Designing a minibinder against DNA polymerase III subunit chi

Our target was the chi subunit of DNA polymerase III from Pseudomonadota: MKDIEVIFHHFENDDEKKQMNYVYRLIEKGYKKRFGNIYVHASTEEQAKLIDEKLWTFRQESFIPHCRLGNKNYNESITIGCESYPDANFDVIINLSDQPEDPALEPKKIHEIVPSSEEKRSLARLKWKSYKDLKCKISSHKVA

The starting minibinder had this sequence: MSKEEKERIKLRKKIYKLIDELEKTDHPEVRYKATYARRGPDKYPNFSAEQLKVILSYLENARRELQ

A model of the two together, with the target as the first chain:
Amino acid sequence: MKDIEVIFHHFENDDEKKQMNYVYRLIEKGYKKRFGNIYVHASTEEQAKLIDEKLWTFRQESFIPHCRLGNKNYNESITIGCESYPDANFDVIINLSDQPEDPALEPKKIHEIVPSSEEKRSLARLKWKSYKDLKCKISSHKVA
Amino acid sequence: MSKEEKERIKLRKKIYKLIDELEKTDHPEVRYKATYARRGPDKYPNFSAEQLKVILSYLENARRELQ
């Protein structure tokens, strides 16, 4: 039986730059550690476009090959999208959206990014319950 | 033309010249990195000078793999 691991990353303040830099580092770590195919599930098309651009130049020494979901000219291990899921299975999902991920995708790991506002924390509690009902292995990490 | 725009043009020229050079090598991994690196500045023509320096650094690191 395949166990899905879900890690909730909680932020203490509303610093969007710090939050997004954390996400870029998380993507880079997943790439460098060869965790397989990674789907970055952005909340909006605008956010997806920003992530796509920033990964090119996020760090001076960074090499993070990536593509947008639906671009059939490229087959990179890191894919960025927002309103649709890829046809292929992904090993890791980094969820920036407000909804829990569909378990039918059968990822090995889900990273839930939880901003500090009460609205986002309330949504995170609903996601936690959904993943708990699915018997996922759930943990949390406070981002300083 | 602004100082920033002059620098951007210089960096873009240097980047594409290095890409063309690396794509001609007998090193498959270096060719892949050069081909991939072309996609960024093609897609984002308005990358700043600082962003272009990051791409150039990536390509210079790839060139060192030939040694």

Every structure and outcome here was computed, and none rests on a binding measurement.

The first candidate changed a loop residue. Carrying F47→L, the binder was predicted to bind worse than the baseline, our best design so far and at this point the starting one. Neither had a reliable placement on the target, so contacts could not explain the cost of trading the ring for a branched side chain.

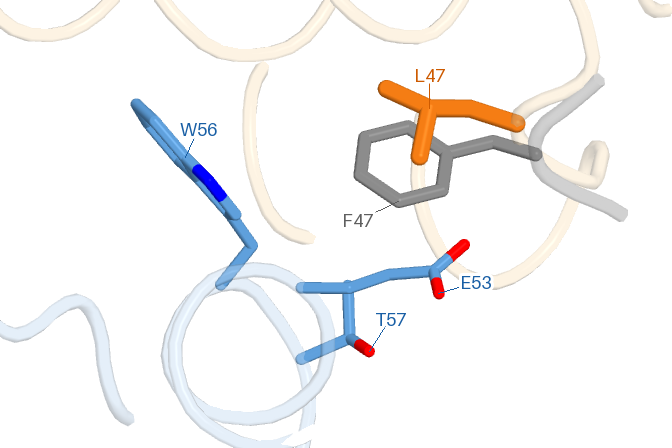
F47→L near target E53, W56 and T57, with the old side chain in gray, the new one in orange and target residues in blue. In every panel, a dashed line is a polar contact in that particular model; only those that persist from model to model count as bonds in the text.

With F47→Y, predicted binding went down. Tyrosine kept the ring and added a hydroxyl, but the binder's position remained uncertain, and we kept the phenylalanine.

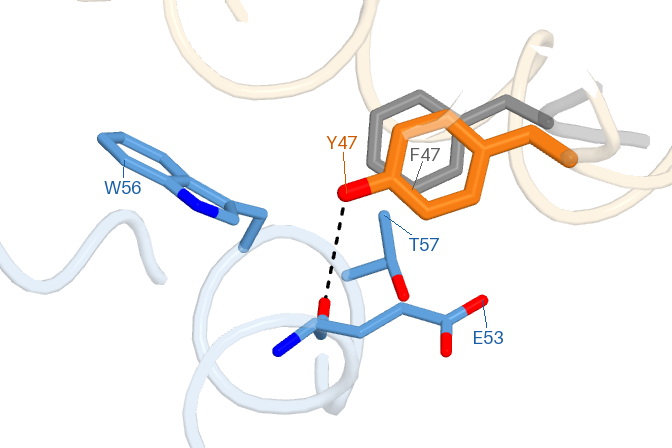
F47→Y near target E53, W56 and T57.

The pair Y44→K/S57→H made the binder bind worse in the prediction. It put a positive charge in the loop and a larger side chain in helix 3. With no trustworthy pose, and both made together, neither substitution could be singled out.

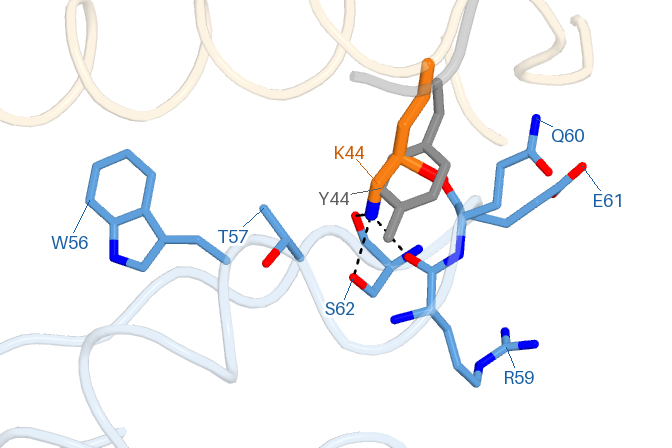
Y44→K with target W56, T57 and R59 through S62, the old binder laid onto the new pose.

When F47→H was applied, contact with the target was expected to weaken. This smaller, polar ring also left the placement unresolved, so we had no structural explanation.

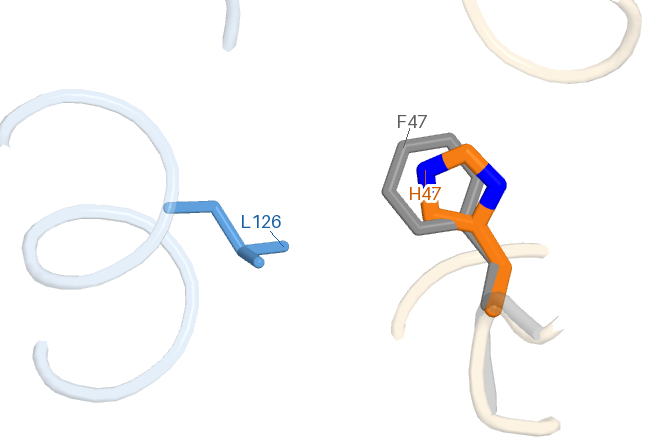
F47→H with target L126, the old binder laid onto the new pose.

The verdict on V54→T was poorer predicted binding. Threonine kept the branched shape at this helix 3 position while replacing a methyl with a hydroxyl. There were still no dependable contacts to interpret, and the starting design remained the baseline.

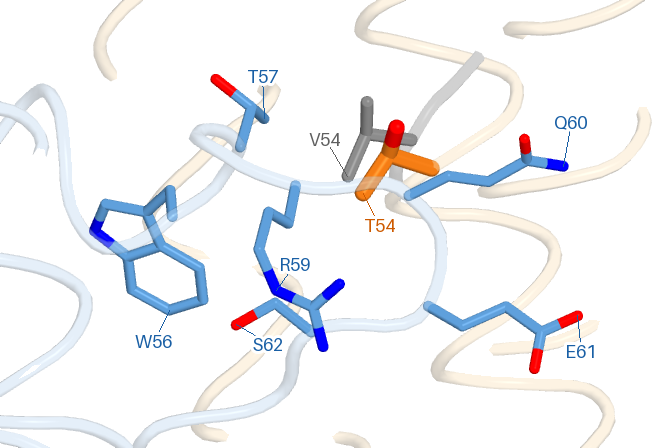
V54→T near target W56, T57 and R59 through S62.

Carrying Y58→K, the binder was predicted to bind better than the baseline, and now it settled into a credible pose. From helix 3, the lysine hydrogen-bonded to the backbone of target R59 and S62, made a further hydrogen bond with S62, and lay against Q60. Loops often leave backbone carbonyls exposed, and a flexible side chain ending in a hydrogen-bond donor plausibly reached them more easily than a rigid tyrosine could. This became the baseline.

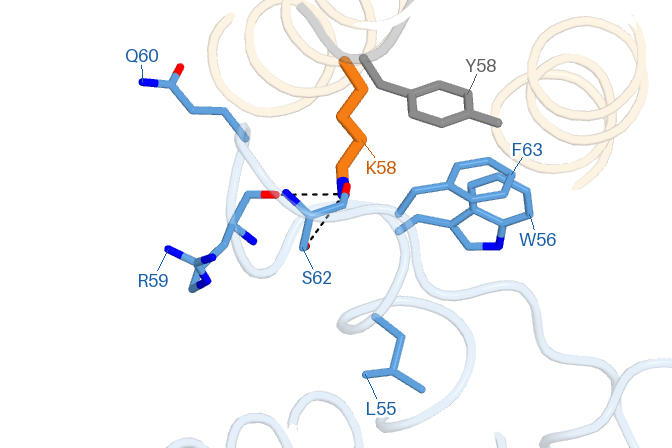
Y58→K beside target L55, W56, R59, Q60, S62 and F63.

With R39→Y, predicted binding fell. In helix 2, the arginine had formed a salt bridge with target E76, hydrogen-bonded to the backbone of H66, and rested against W56 and Y74. With tyrosine the pose became uncertain. A neutral ring could not supply the charge pairing, which probably mattered, so R39 stayed.

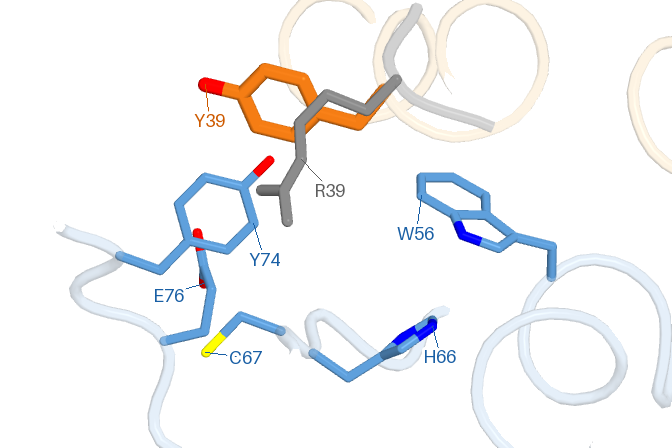
R39→Y near target W56, H66, C67, Y74 and E76.

I55→E made the binder bind much worse in the model. The isoleucine, in helix 3, had sat against target T57, and with glutamate no reliable pose remained. A charge is costly to shield from water, so it may have been a poor fit for this close contact, or it may have disturbed the binder's own core.

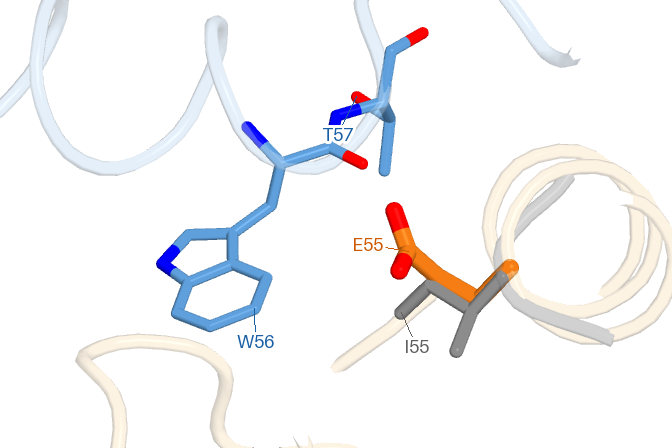
I55→E near target W56 and T57, the variant laid onto the earlier design's pose.

When Y36→M was applied, the interaction was expected to weaken. From helix 2, the tyrosine had touched target W56, F63, P65 and E76 and hydrogen-bonded to H66, including its backbone. With methionine the binder lost its defined placement. Aromatic and proline rings offer broad surfaces, and a flexible chain may have matched them less well than a flat ring.

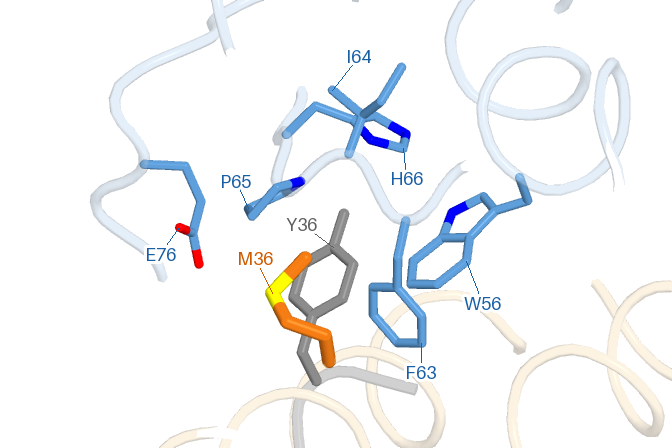
Y36→M near target W56, F63 through H66, and E76.

For Y36→F, the result was improved predicted binding. Removing the hydroxyl gave up the hydrogen bonds to target H66 and the contact with E76, while the ring now lay against W56, F63, I64, P65 and H66. Elsewhere, binder Y44 lost touch with target D52, and binder K58 lost its bonds to the backbone of target R59 and S62. The gain despite these losses suggested that the fit of the ring counted for more than the hydroxyl's bonds. We carried F36 forward.

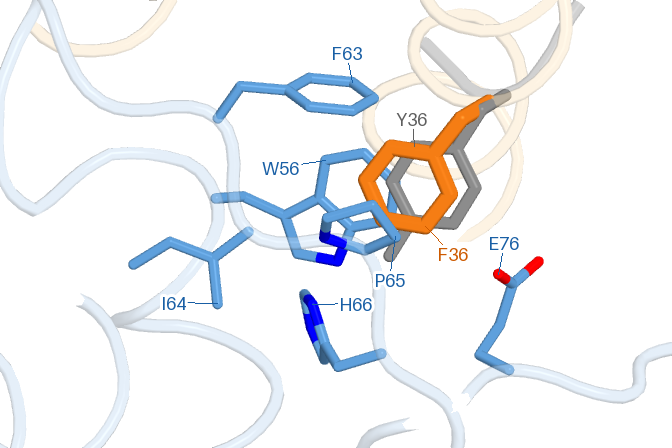
Y36→F near target W56, F63 through H66, and E76.

Carrying R31→K/P41→M, the binder was predicted to bind far better than the baseline. Neither of these helix 2 positions touched the target consistently, before or after. Yet binder Y44 regained target D52, and binder K58 recovered its bonds to the backbone of target R59 and S62. The effect was presumably indirect. Proline lacks the backbone hydrogen that helps hold a helix together, so its removal might have steadied helix 2, but the two substitutions were never separated. Both entered the baseline.

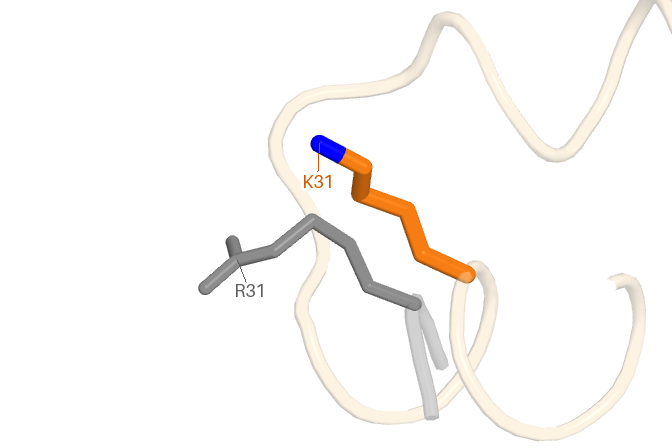
R31→K, with no target residue close enough to be drawn.

With F36→V, predicted binding dropped sharply. Valine kept contact with target W56 and P65 but no longer reached F63, I64 or H66. Binder Y32 also lost target F63, binder R39 lost its bond to the target's H66 backbone, and binder K58 lost a hydrogen bond to target S62 while coming to touch F63. Valine was probably too small to cover the patch, and its branched shape is also less favorable in a helix.

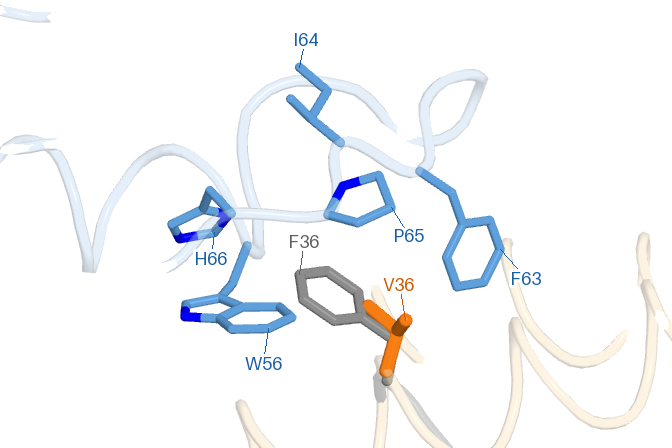
F36→V near target W56 and F63 through H66.

Putting the tyrosine back, F36→Y, made the binder bind far worse in the prediction. The hydrogen bonds to target H66 returned, and the ring still met W56, F63 and P65, but its close fit against I64 and H66 went, as did binder R39's bond to the H66 backbone. The hydroxyl may have pulled the ring out of its preferred position. Phenylalanine had now been favored over tyrosine in two backgrounds, a reminder that adding hydrogen bonds need not improve a design.

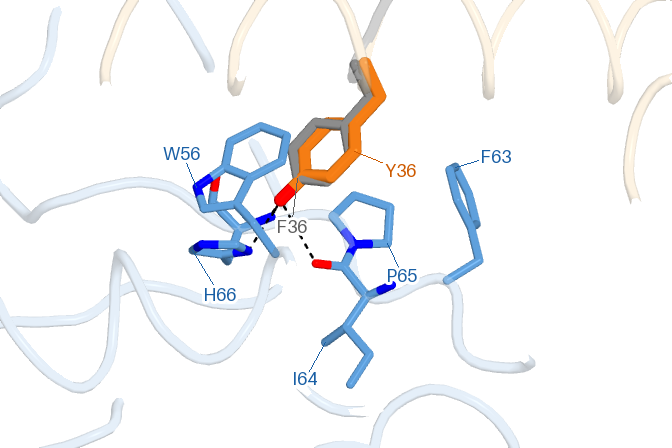
F36→Y near target W56 and F63 through H66.

When K58→F was applied, the binder's hold on the target was expected to weaken greatly. The lysine had been hydrogen-bonding to the backbone of target W56, R59 and S62, with another bond to S62 and a contact with Q60. Phenylalanine merely rested against S62 and F63. As with the original tyrosine, a bulky ring seemed ill suited to this polar site, and we kept the lysine.

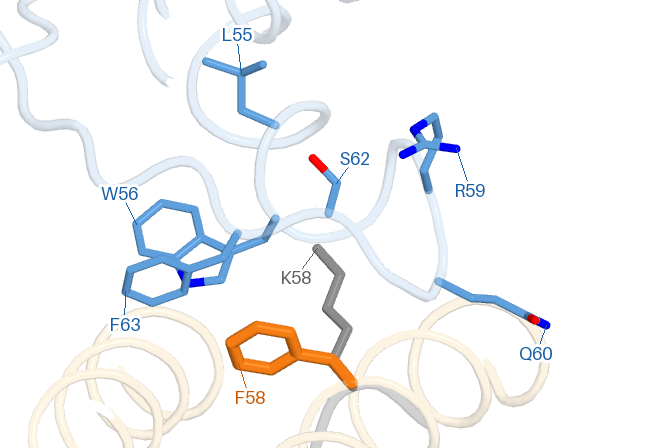
K58→F beside target L55, W56, R59, Q60, S62 and F63.

The verdict on R39→Y/F47→D was much poorer predicted binding. Binder R39 had held the salt bridge to target E76, the bond to the H66 backbone and a contact with Y74, while binder F47 had covered target E53 and T57. The candidate had no dependable pose. An aspartate near target E53 could have been repelled, but R39→Y had already been unfavorable alone, so we could not apportion the loss.

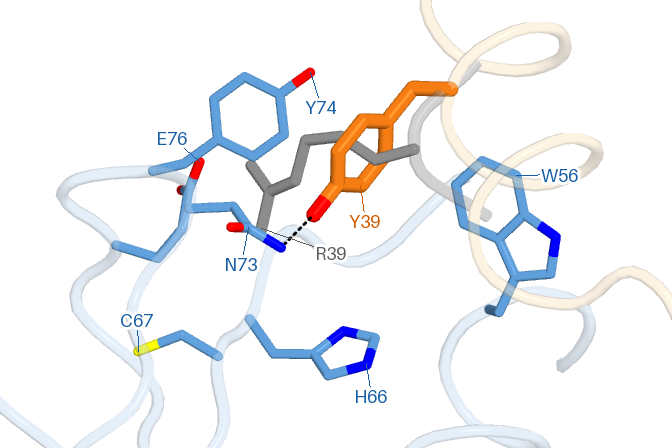
R39→Y near target W56, H66, C67, N73, Y74 and E76.

Carrying F36→H/N61→L, the binder was predicted to bind better than the baseline. Histidine kept a flat ring against target W56, F63 and P65, gave up I64 and H66, and formed hydrogen bonds with W56, including one through its own backbone. In helix 3, binder N61 had only grazed target Q60, whereas leucine lay against target E61. Binder Y32 gained contact with target E76, while binder R39 and K58 lost their bonds to the target backbone at H66 and W56, respectively.

A compact ring able to hydrogen-bond may have suited position 36, and leucine may have added nonpolar contact along the glutamate's carbon chain while favoring the helix. Neither was tried alone, so the credit belonged to the pair, which became the baseline.

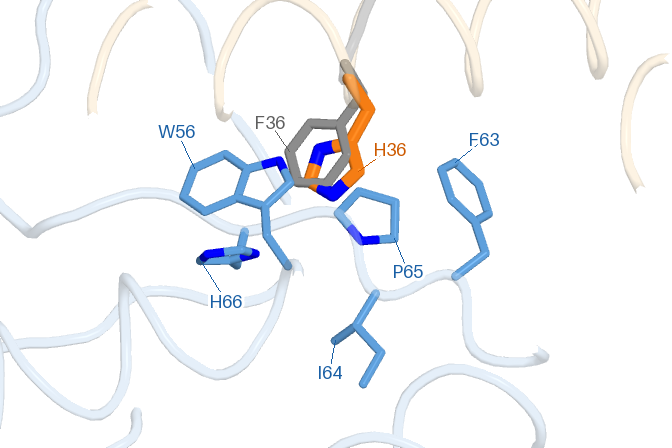
F36→H near target W56 and F63 through H66.

With K58→N, predicted binding stayed about level. Asparagine hydrogen-bonded to the backbone of target E61 and S62, where lysine had used R59 and S62, and it touched E61 in place of Q60. Binder S57 lost its hydrogen bond and contact with target Q60. Since a neutral amide did about as well, donating hydrogen bonds to this loop seemed more important than the positive charge. With no clear gain, K58 stayed.

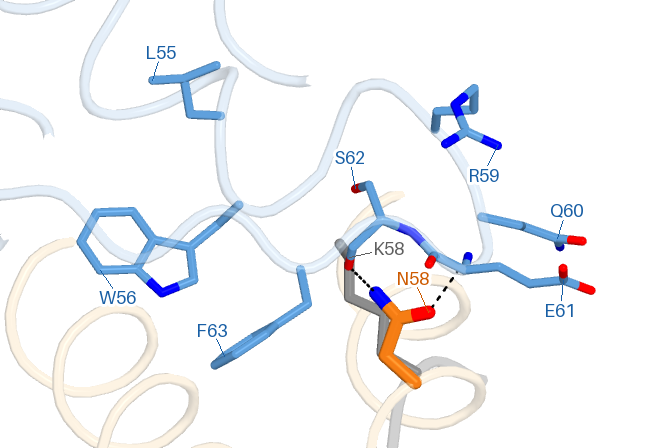
K58→N beside target L55, W56 and R59 through F63.

The best design overall therefore carried R31→K/F36→H/P41→M/Y58→K/N61→L. It had a well-defined modelled interface and was predicted to bind far better than the start.

Its sequence was: MSKEEKERIKLRKKIYKLIDELEKTDHPEVKYKATHARRGMDKYPNFSAEQLKVILSKLELARRELQ

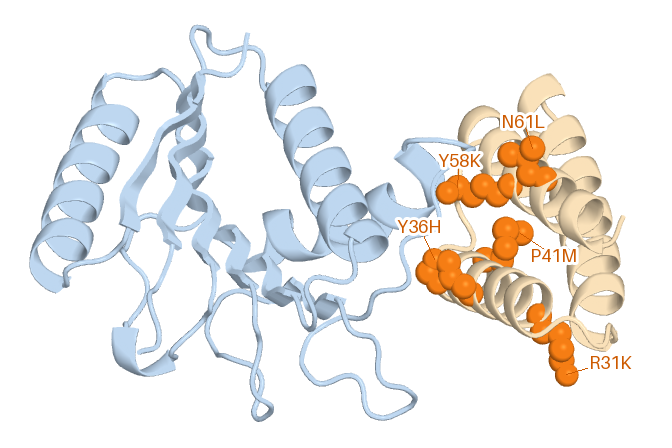
The final complex, with the target in pale blue, the binder in pale orange, and side chains that differ from the start as orange spheres.

So what did this target want? The predictions favored a flat ring at binder position 36, against target W56, F63 and P65: phenylalanine, or histidine when accompanied by L61. They disfavored valine and methionine there, and tyrosine relative to phenylalanine. At binder position 58 they favored a polar, nonaromatic donor, lysine or asparagine, for the target backbone around S62. At position 39 they favored arginine, paired with target E76, over tyrosine.

Around these positions, binder Y32 and K33 met target F63, with Y32 also touching P65 and hydrogen-bonding to E76. Binder K43 formed a salt bridge with target D52, and binder Y44 hydrogen-bonded to D52 and the E53 backbone while resting against W56. Binder F47, Q51, V54 and I55 gathered around target T57, and binder S57 and L61 met target Q60 and E61, respectively. Several of these were never varied alone, and the single substitutions at 47 and 54 were judged without a reliable pose. Within those limits, the predictions favored keeping F47, V54 and I55 nonpolar, avoiding glutamate at 55 above all, and retaining K31 and M41 together, even though neither made steady contact with the target.